Biochemist: The target is large ribosomal subunit protein bL9 from Actinomycetota.

Target sequence: MQVILKQDVEKIGSRGEIVDVSRGYVRNFLVPRGLAEVATAAKMEEARREIQEAEERDRRMAERAGEVAATLNKSVITIEARTGEDERIFGSITPANIAQAIERARGIRLDRRRVKLDEPIRTLGTHQVPVQVHGEIEASVKVIVVPKL

Starting minibinder: GESEETEEEKEEYVKDLREKLQKYVRKFLKKGLTKQLIRFLKAFVKSLMEQSEEDEAKQQQFRQLEQELDNMGADESPEKLEQIFNSMMDILAQ

Computed backbone of the complex, before any changes:
Amino acid sequence: MQVILKQDVEKIGSRGEIVDVSRGYVRNFLVPRGLAEVATAAKMEEARREIQEAEERDRRMAERAGEVAATLNKSVITIEARTGEDERIFGSITPANIAQAIERARGIRLDRRRVKLDEPIRTLGTHQVPVQVHGEIEASVKVIVVPKL
Amino acid sequence: GESEETEEEKEEYVKDLREKLQKYVRKFLKKGLTKQLIRFLKAFVKSLMEQSEEDEAKQQQFRQLEQELDNMGADESPEKLEQIFNSMMDILAQ
């Protein structure tokens, strides 16, 4: 019996998957707990179309991600920071600050979670910052931290 | 590097880096902010050394510039400071 999972079910499948399970399991466990619904021909066609549409969106985003990565690899992004007597800045520069600076400089919107810093930047100078653009497509942005004049 | 396209990307970002930083160096000099420029150049050379750890020749050249900056007093000429910056960028471009 084919059912559409309404949420992740361990050892059965993920939310939105169509799985083939016993009728007893559907009737006595999955449906009573709201974990699945019976897959009609119409619902299976709808689910198939949604999968195809999602795959096409992913393909288009991967193509654009290559262009974005190429732009970021060439980019030098300047961030101003207040400093004391040494190379340390007051406060720190976070992934959110870098994502915002990239948007201002290049018009590229990135989720801050795609900016891969191990720790916030606390010093002046150049920093190579890994960015995960989409899927396995990565870039490295040069961030220059300069004193605020 | 391993491909012409990779080398072109490196050359482009080094060129962009030089252009952006040169504008900042000139702003410091125009405002007479010599001490702040020396401090920034010290921080800059240290960051370049950290990114060039595998290139011992560049490391040695950057150390010489760092030592030169460490020996500078507050009354250094603007021309000398710009010369040091250009040397840093020339080394990086190698």

Structural biologist: Every structure and outcome here is a computed prediction, untested by experiment.

Biochemist: What does S47Q do in the binder's second helix?

Structural biologist: It is predicted to be damaging. Ser47 sits against the target's Gly125 and Thr126, hydrogen bonding to the backbone and side chain of Thr126. The mutant cannot be placed reliably, but glutamine may be too long to reproduce those close bonds.

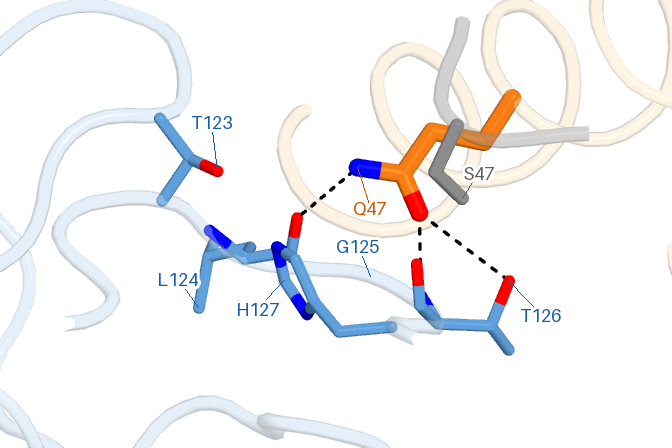
S47Q beside the target's Gly125 and Thr126, with the old side chain gray, the new one orange and target residues blue. Each close-up shows one of several predicted models, with close polar atoms joined by dashes; the text follows the consensus of the predictions, so the two can differ.

Biochemist: And F28Y+A43T, a swap in each of the first two helices?

Structural biologist: That pair is expected to hurt badly. Phe28 lies on the target's Pro147 and Leu149, and Ala43 against its Glu87 and Leu124. An added hydroxyl or a branched side chain could disturb these snug contacts, but the mutant's position is uncertain and neither swap can be singled out.

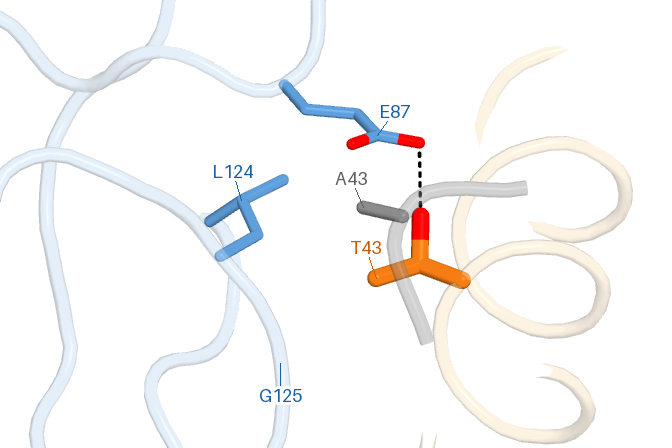
A43T with the target's Glu87, Leu124 and Gly125.

Biochemist: How about D16N+Y24W in the first helix?

Structural biologist: The prediction is that it hurts. Asp16 only grazes the target's Val76 and Arg106, while Tyr24 covers its Thr78, Glu80 and Val146 and hydrogen bonds to Glu80. No trustworthy arrangement emerges, so the lost charge and the bulkier ring both remain suspects.

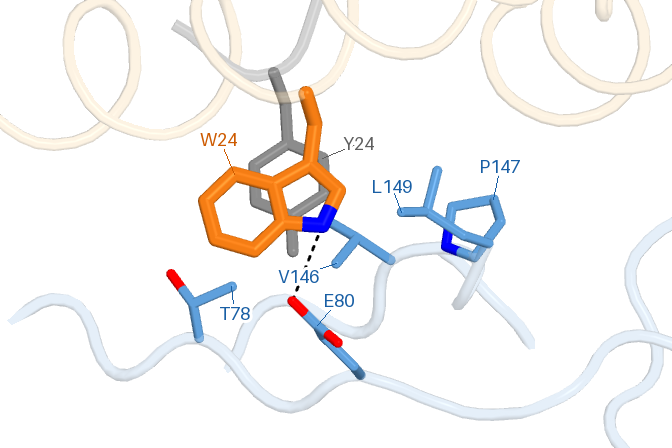
Y24W with the target's Thr78, Glu80 and Val146.

Biochemist: What happens with L21E, in that same helix?

Structural biologist: It is predicted to be severely damaging. Leu21 makes a hydrophobic contact with the target's Ile144. Where the mutant sits is unclear, but burying a carboxylate against that nonpolar side chain would probably be costly.

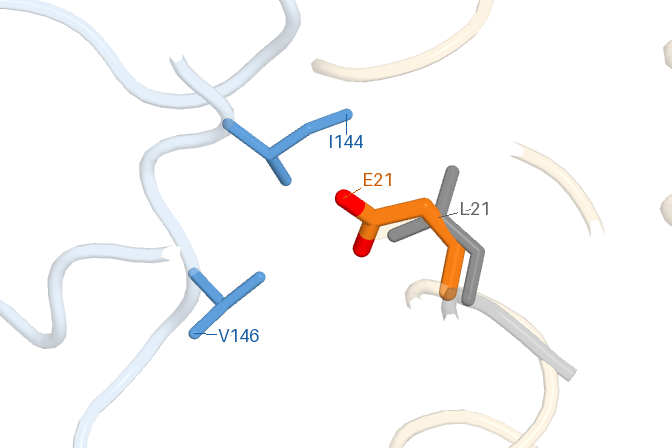
L21E, overlaid on the earlier design's pose, with the target's Ile144 and Val146.

Biochemist: What about A43G on its own?

Structural biologist: That is predicted to be tolerated, though the starting design remains the current lead. Alanine's contact with the target's Glu87 and Leu124 fades to a light brush with them and Gly125. The methyl group seems dispensable.

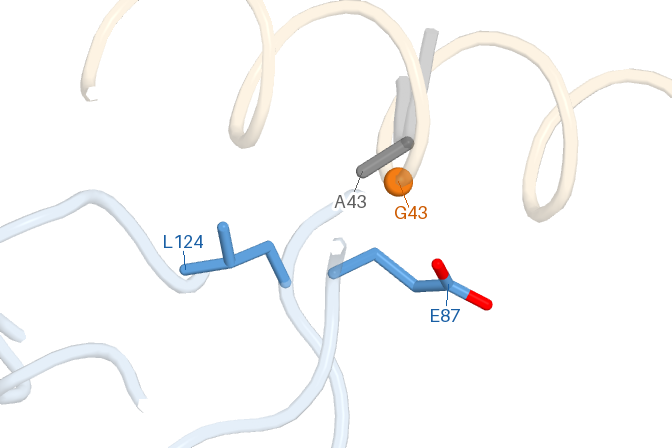
A43G with the target's Glu87 and Leu124.

Biochemist: And K46V+S47L, further along the second helix?

Structural biologist: Little change is expected, and the current lead stays. Lys46's salt bridge to the target's Glu87 disappears, as do Ser47's bonds to Thr126. The binder docks differently, with Val46 making no lasting contact and Leu47 meeting the target's Glu80. This therefore says little about whether leucine fits serine's original niche.

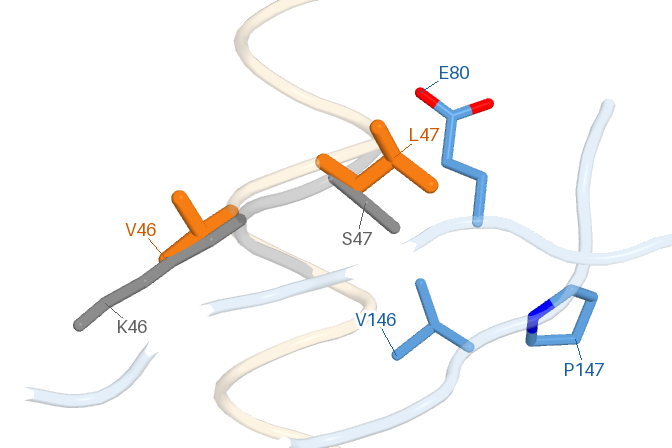
K46V+S47L, with the old binder overlaid on the new pose, near the target's Glu80, Val146 and Pro147.

Biochemist: What does E53P do, in a binder loop?

Structural biologist: It is predicted to be advantageous and becomes the current lead. Neither residue keeps in touch with the target, so contacts don't explain the gain. Proline might stiffen the loop, but that is a guess.

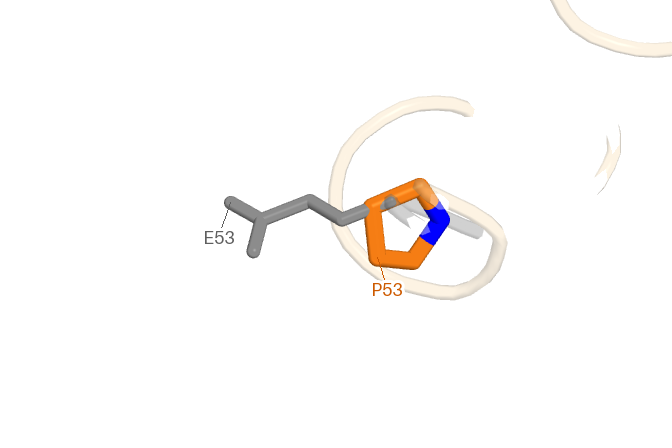
E53P, with no target residue near enough to draw.

Biochemist: On that background, how does K20Q fare in the first helix?

Structural biologist: It is expected to help, and it carries forward. Lys20 hydrogen bonds to the backbone of the target's Val76, but holds a positive charge near its Arg106. Neutral Gln20 keeps that bond and adds one to the target's Thr78, while the binder's Asp16 also gains a bond to the Val76 backbone. Less repulsion and better hydrogen bonding plausibly both contribute.

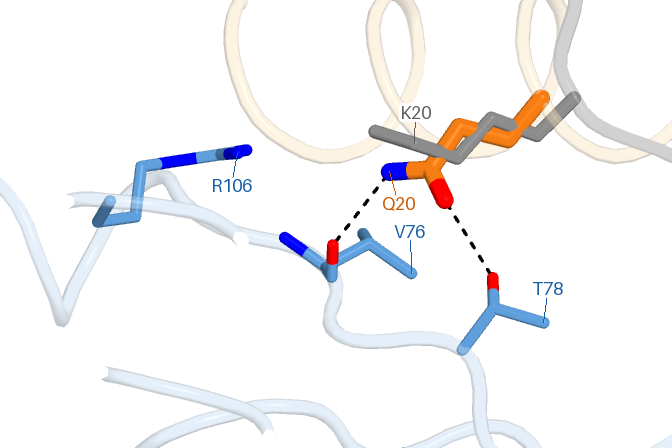
K20Q with the target's Val76, Thr78 and Arg106.

Biochemist: What about G1S+R39I, at the N terminus and in the second helix?

Structural biologist: Together they are predicted to be advantageous, and both join the current lead. Position 1 stays clear of the target either way. Arg39 rests against the target's Glu85, whereas Ile39 reaches both Glu85 and Asp86. A closer fit to that loop may matter more than an opposite charge, though the swaps aren't separated.

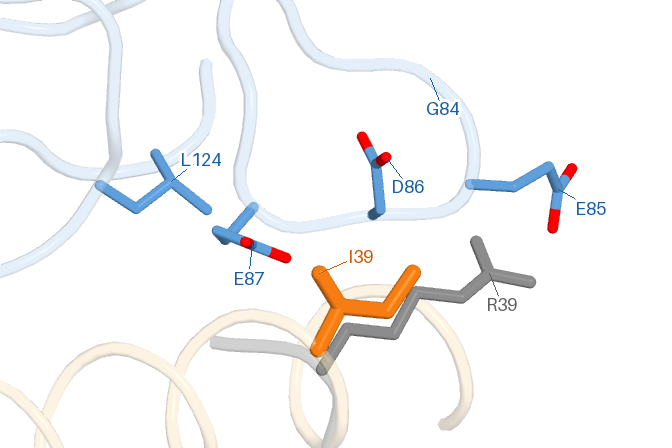
R39I with the target's Glu85, Asp86 and Glu87.

Biochemist: And F44L, also in the second helix?

Structural biologist: It is predicted to be tolerated, but isn't kept. Phe44 leans on the target's Thr126 and Ile144, while the smaller leucine only skims Gly125 and Thr126. The ring's extra reach apparently isn't essential.

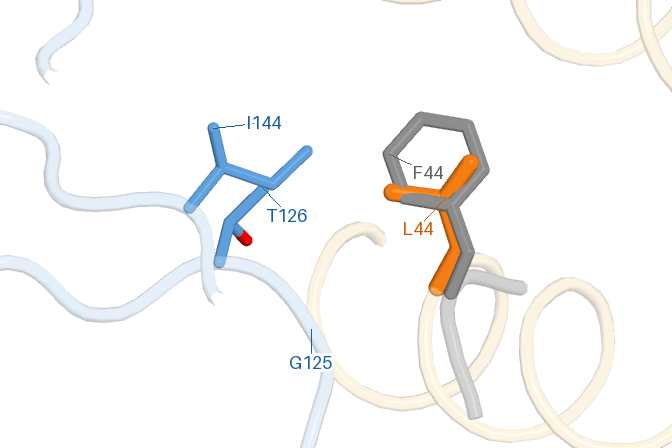
F44L with the target's Gly125, Thr126 and Ile144.

Biochemist: How does Q20L+Y24R turn out?

Structural biologist: This mutant is expected to hurt. Arg24 gives up tyrosine's contact with the target's Thr78, but forms a salt bridge with Glu80 and a hydrogen bond to the Pro147 backbone. Leu20 touches Thr78 without glutamine's hydrogen bonds. The binder's Asp16 also lets go of the target's Val76, and its Glu12 of Lys74. Those losses may outweigh the new bonds.

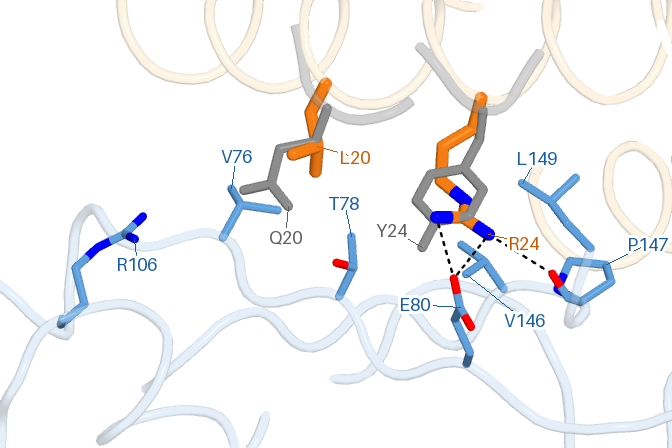
Q20L+Y24R with the target's Val76, Thr78, Glu80 and Pro147.

Biochemist: What about S3N, at the start of the first helix?

Structural biologist: No real effect is predicted, so Ser3 stays. Both side chains are small and polar, and neither engages the target consistently.

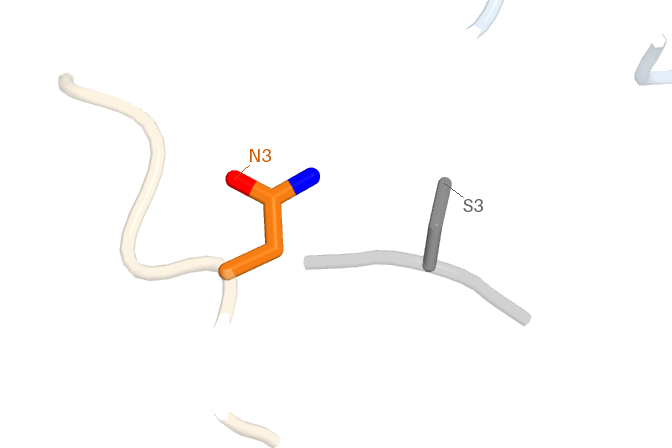
S3N, with the old binder overlaid on the new pose and no target residue near enough to draw.

Biochemist: And L33Y+F40W, in a loop and the second helix?

Structural biologist: Expect that to hurt a great deal. Leu33 just brushes the target's Leu149, while Phe40 nestles among its Leu124, Ile144, Val146 and Pro147. Tryptophan may overfill that hydrophobic patch, but the mutant has no dependable placement and the tyrosine could share the blame.

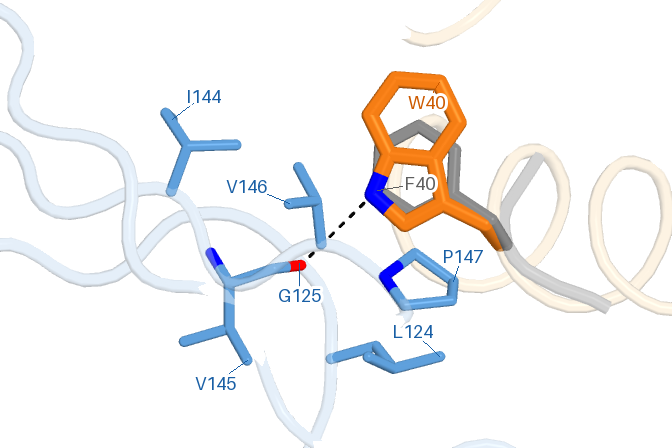
F40W with the target's Leu124, Ile144, Val146 and Pro147.

Biochemist: What does Q20L+Q36M do, with its second swap in the second helix?

Structural biologist: It is predicted to be damaging. Met36 settles against the target's Thr83 and Pro147, where Gln36 hardly reaches Pro147. Leu20 contacts the target's Val76 and Thr78 but cannot hydrogen bond through its side chain, and the binder's Glu12 and Asp16 again lose their hold. The same losses in both Leu20 mutants point toward that swap, although it never appears alone.

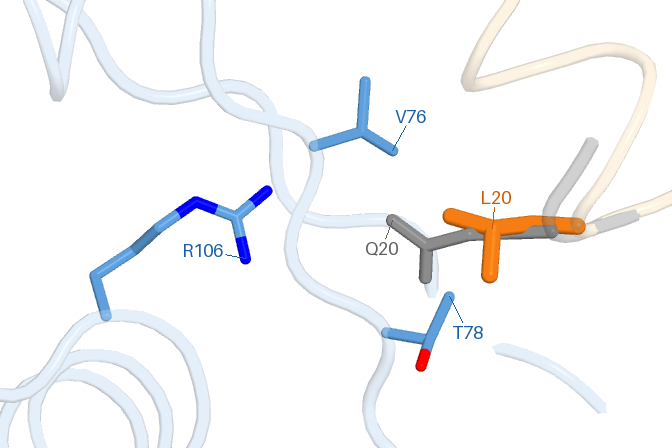
Q20L with the target's Val76, Thr78 and Arg106.

Biochemist: How about Y24H+F28M in the first helix?

Structural biologist: The pair is expected to help and becomes the current lead. His24 gives up tyrosine's Thr78 contact and its hydrogen bond to the target's Glu80. It still touches Glu80 and Val146, and now reaches Leu149 and bonds to the Pro147 backbone. Met28 keeps phenylalanine's contact with Pro147 but leaves Leu149. They may fit the target's tail better together. Arg24 makes that backbone bond too, so the bond alone is no guarantee.

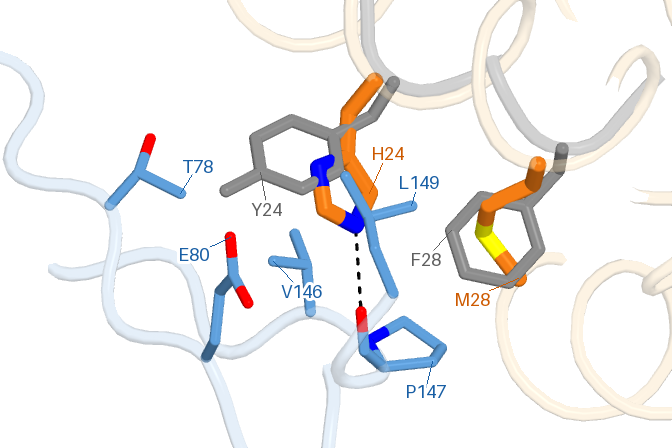
Y24H+F28M with the target's Glu80, Val146, Pro147 and Leu149.

Biochemist: Which design is best overall?

Structural biologist: That one, carrying G1S+K20Q+Y24H+F28M+R39I+E53P. It is predicted to be far better than the start, with a confidently modelled interface.

Final minibinder: SESEETEEEKEEYVKDLREQLQKHVRKMLKKGLTKQLIIFLKAFVKSLMEQSPEDEAKQQQFRQLEQELDNMGADESPEKLEQIFNSMMDILAQ

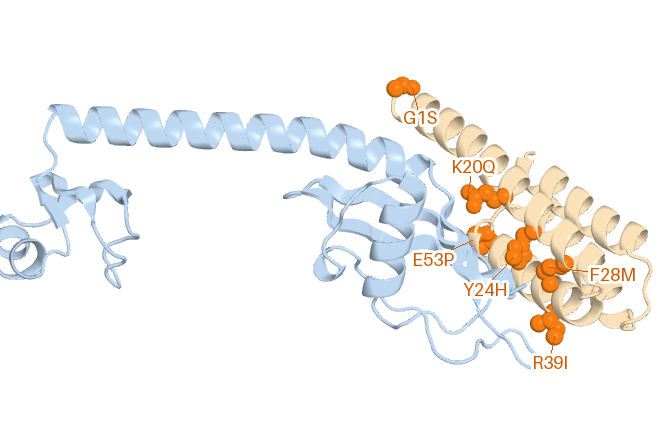
The whole final complex, with the target pale blue, the binder pale orange and side chains that differ from the start as orange spheres.

Biochemist: So what does this target want from a binder?

Structural biologist: The predictions favor a hydrophobic center, with the binder's Leu17, Leu21 and Phe40 covering the target's Ile144, and Phe40 extending to Leu124, Val146 and Pro147. Beside it, they favor a neutral hydrogen bonding side chain, Gln20, facing the target's Val76 and Thr78. The binder's acidic Glu12 and Asp16 pair with the target's Lys74 and Arg106 in the final model.

His24 with Met28 suits the target's tail, and Ile39 fits against its acidic loop. The binder's small, polar Ser47, along with Gln51, hydrogen bonds to the target's Thr126. Binder positions 43 and 44 tolerate smaller side chains.

The predictions argue against glutamate at binder position 21, glutamine at 47 and lysine at 20. More tentatively, since these swaps only come in pairs, they also discourage leucine at 20, tryptophan at 24 or 40, and Tyr28 combined with Thr43.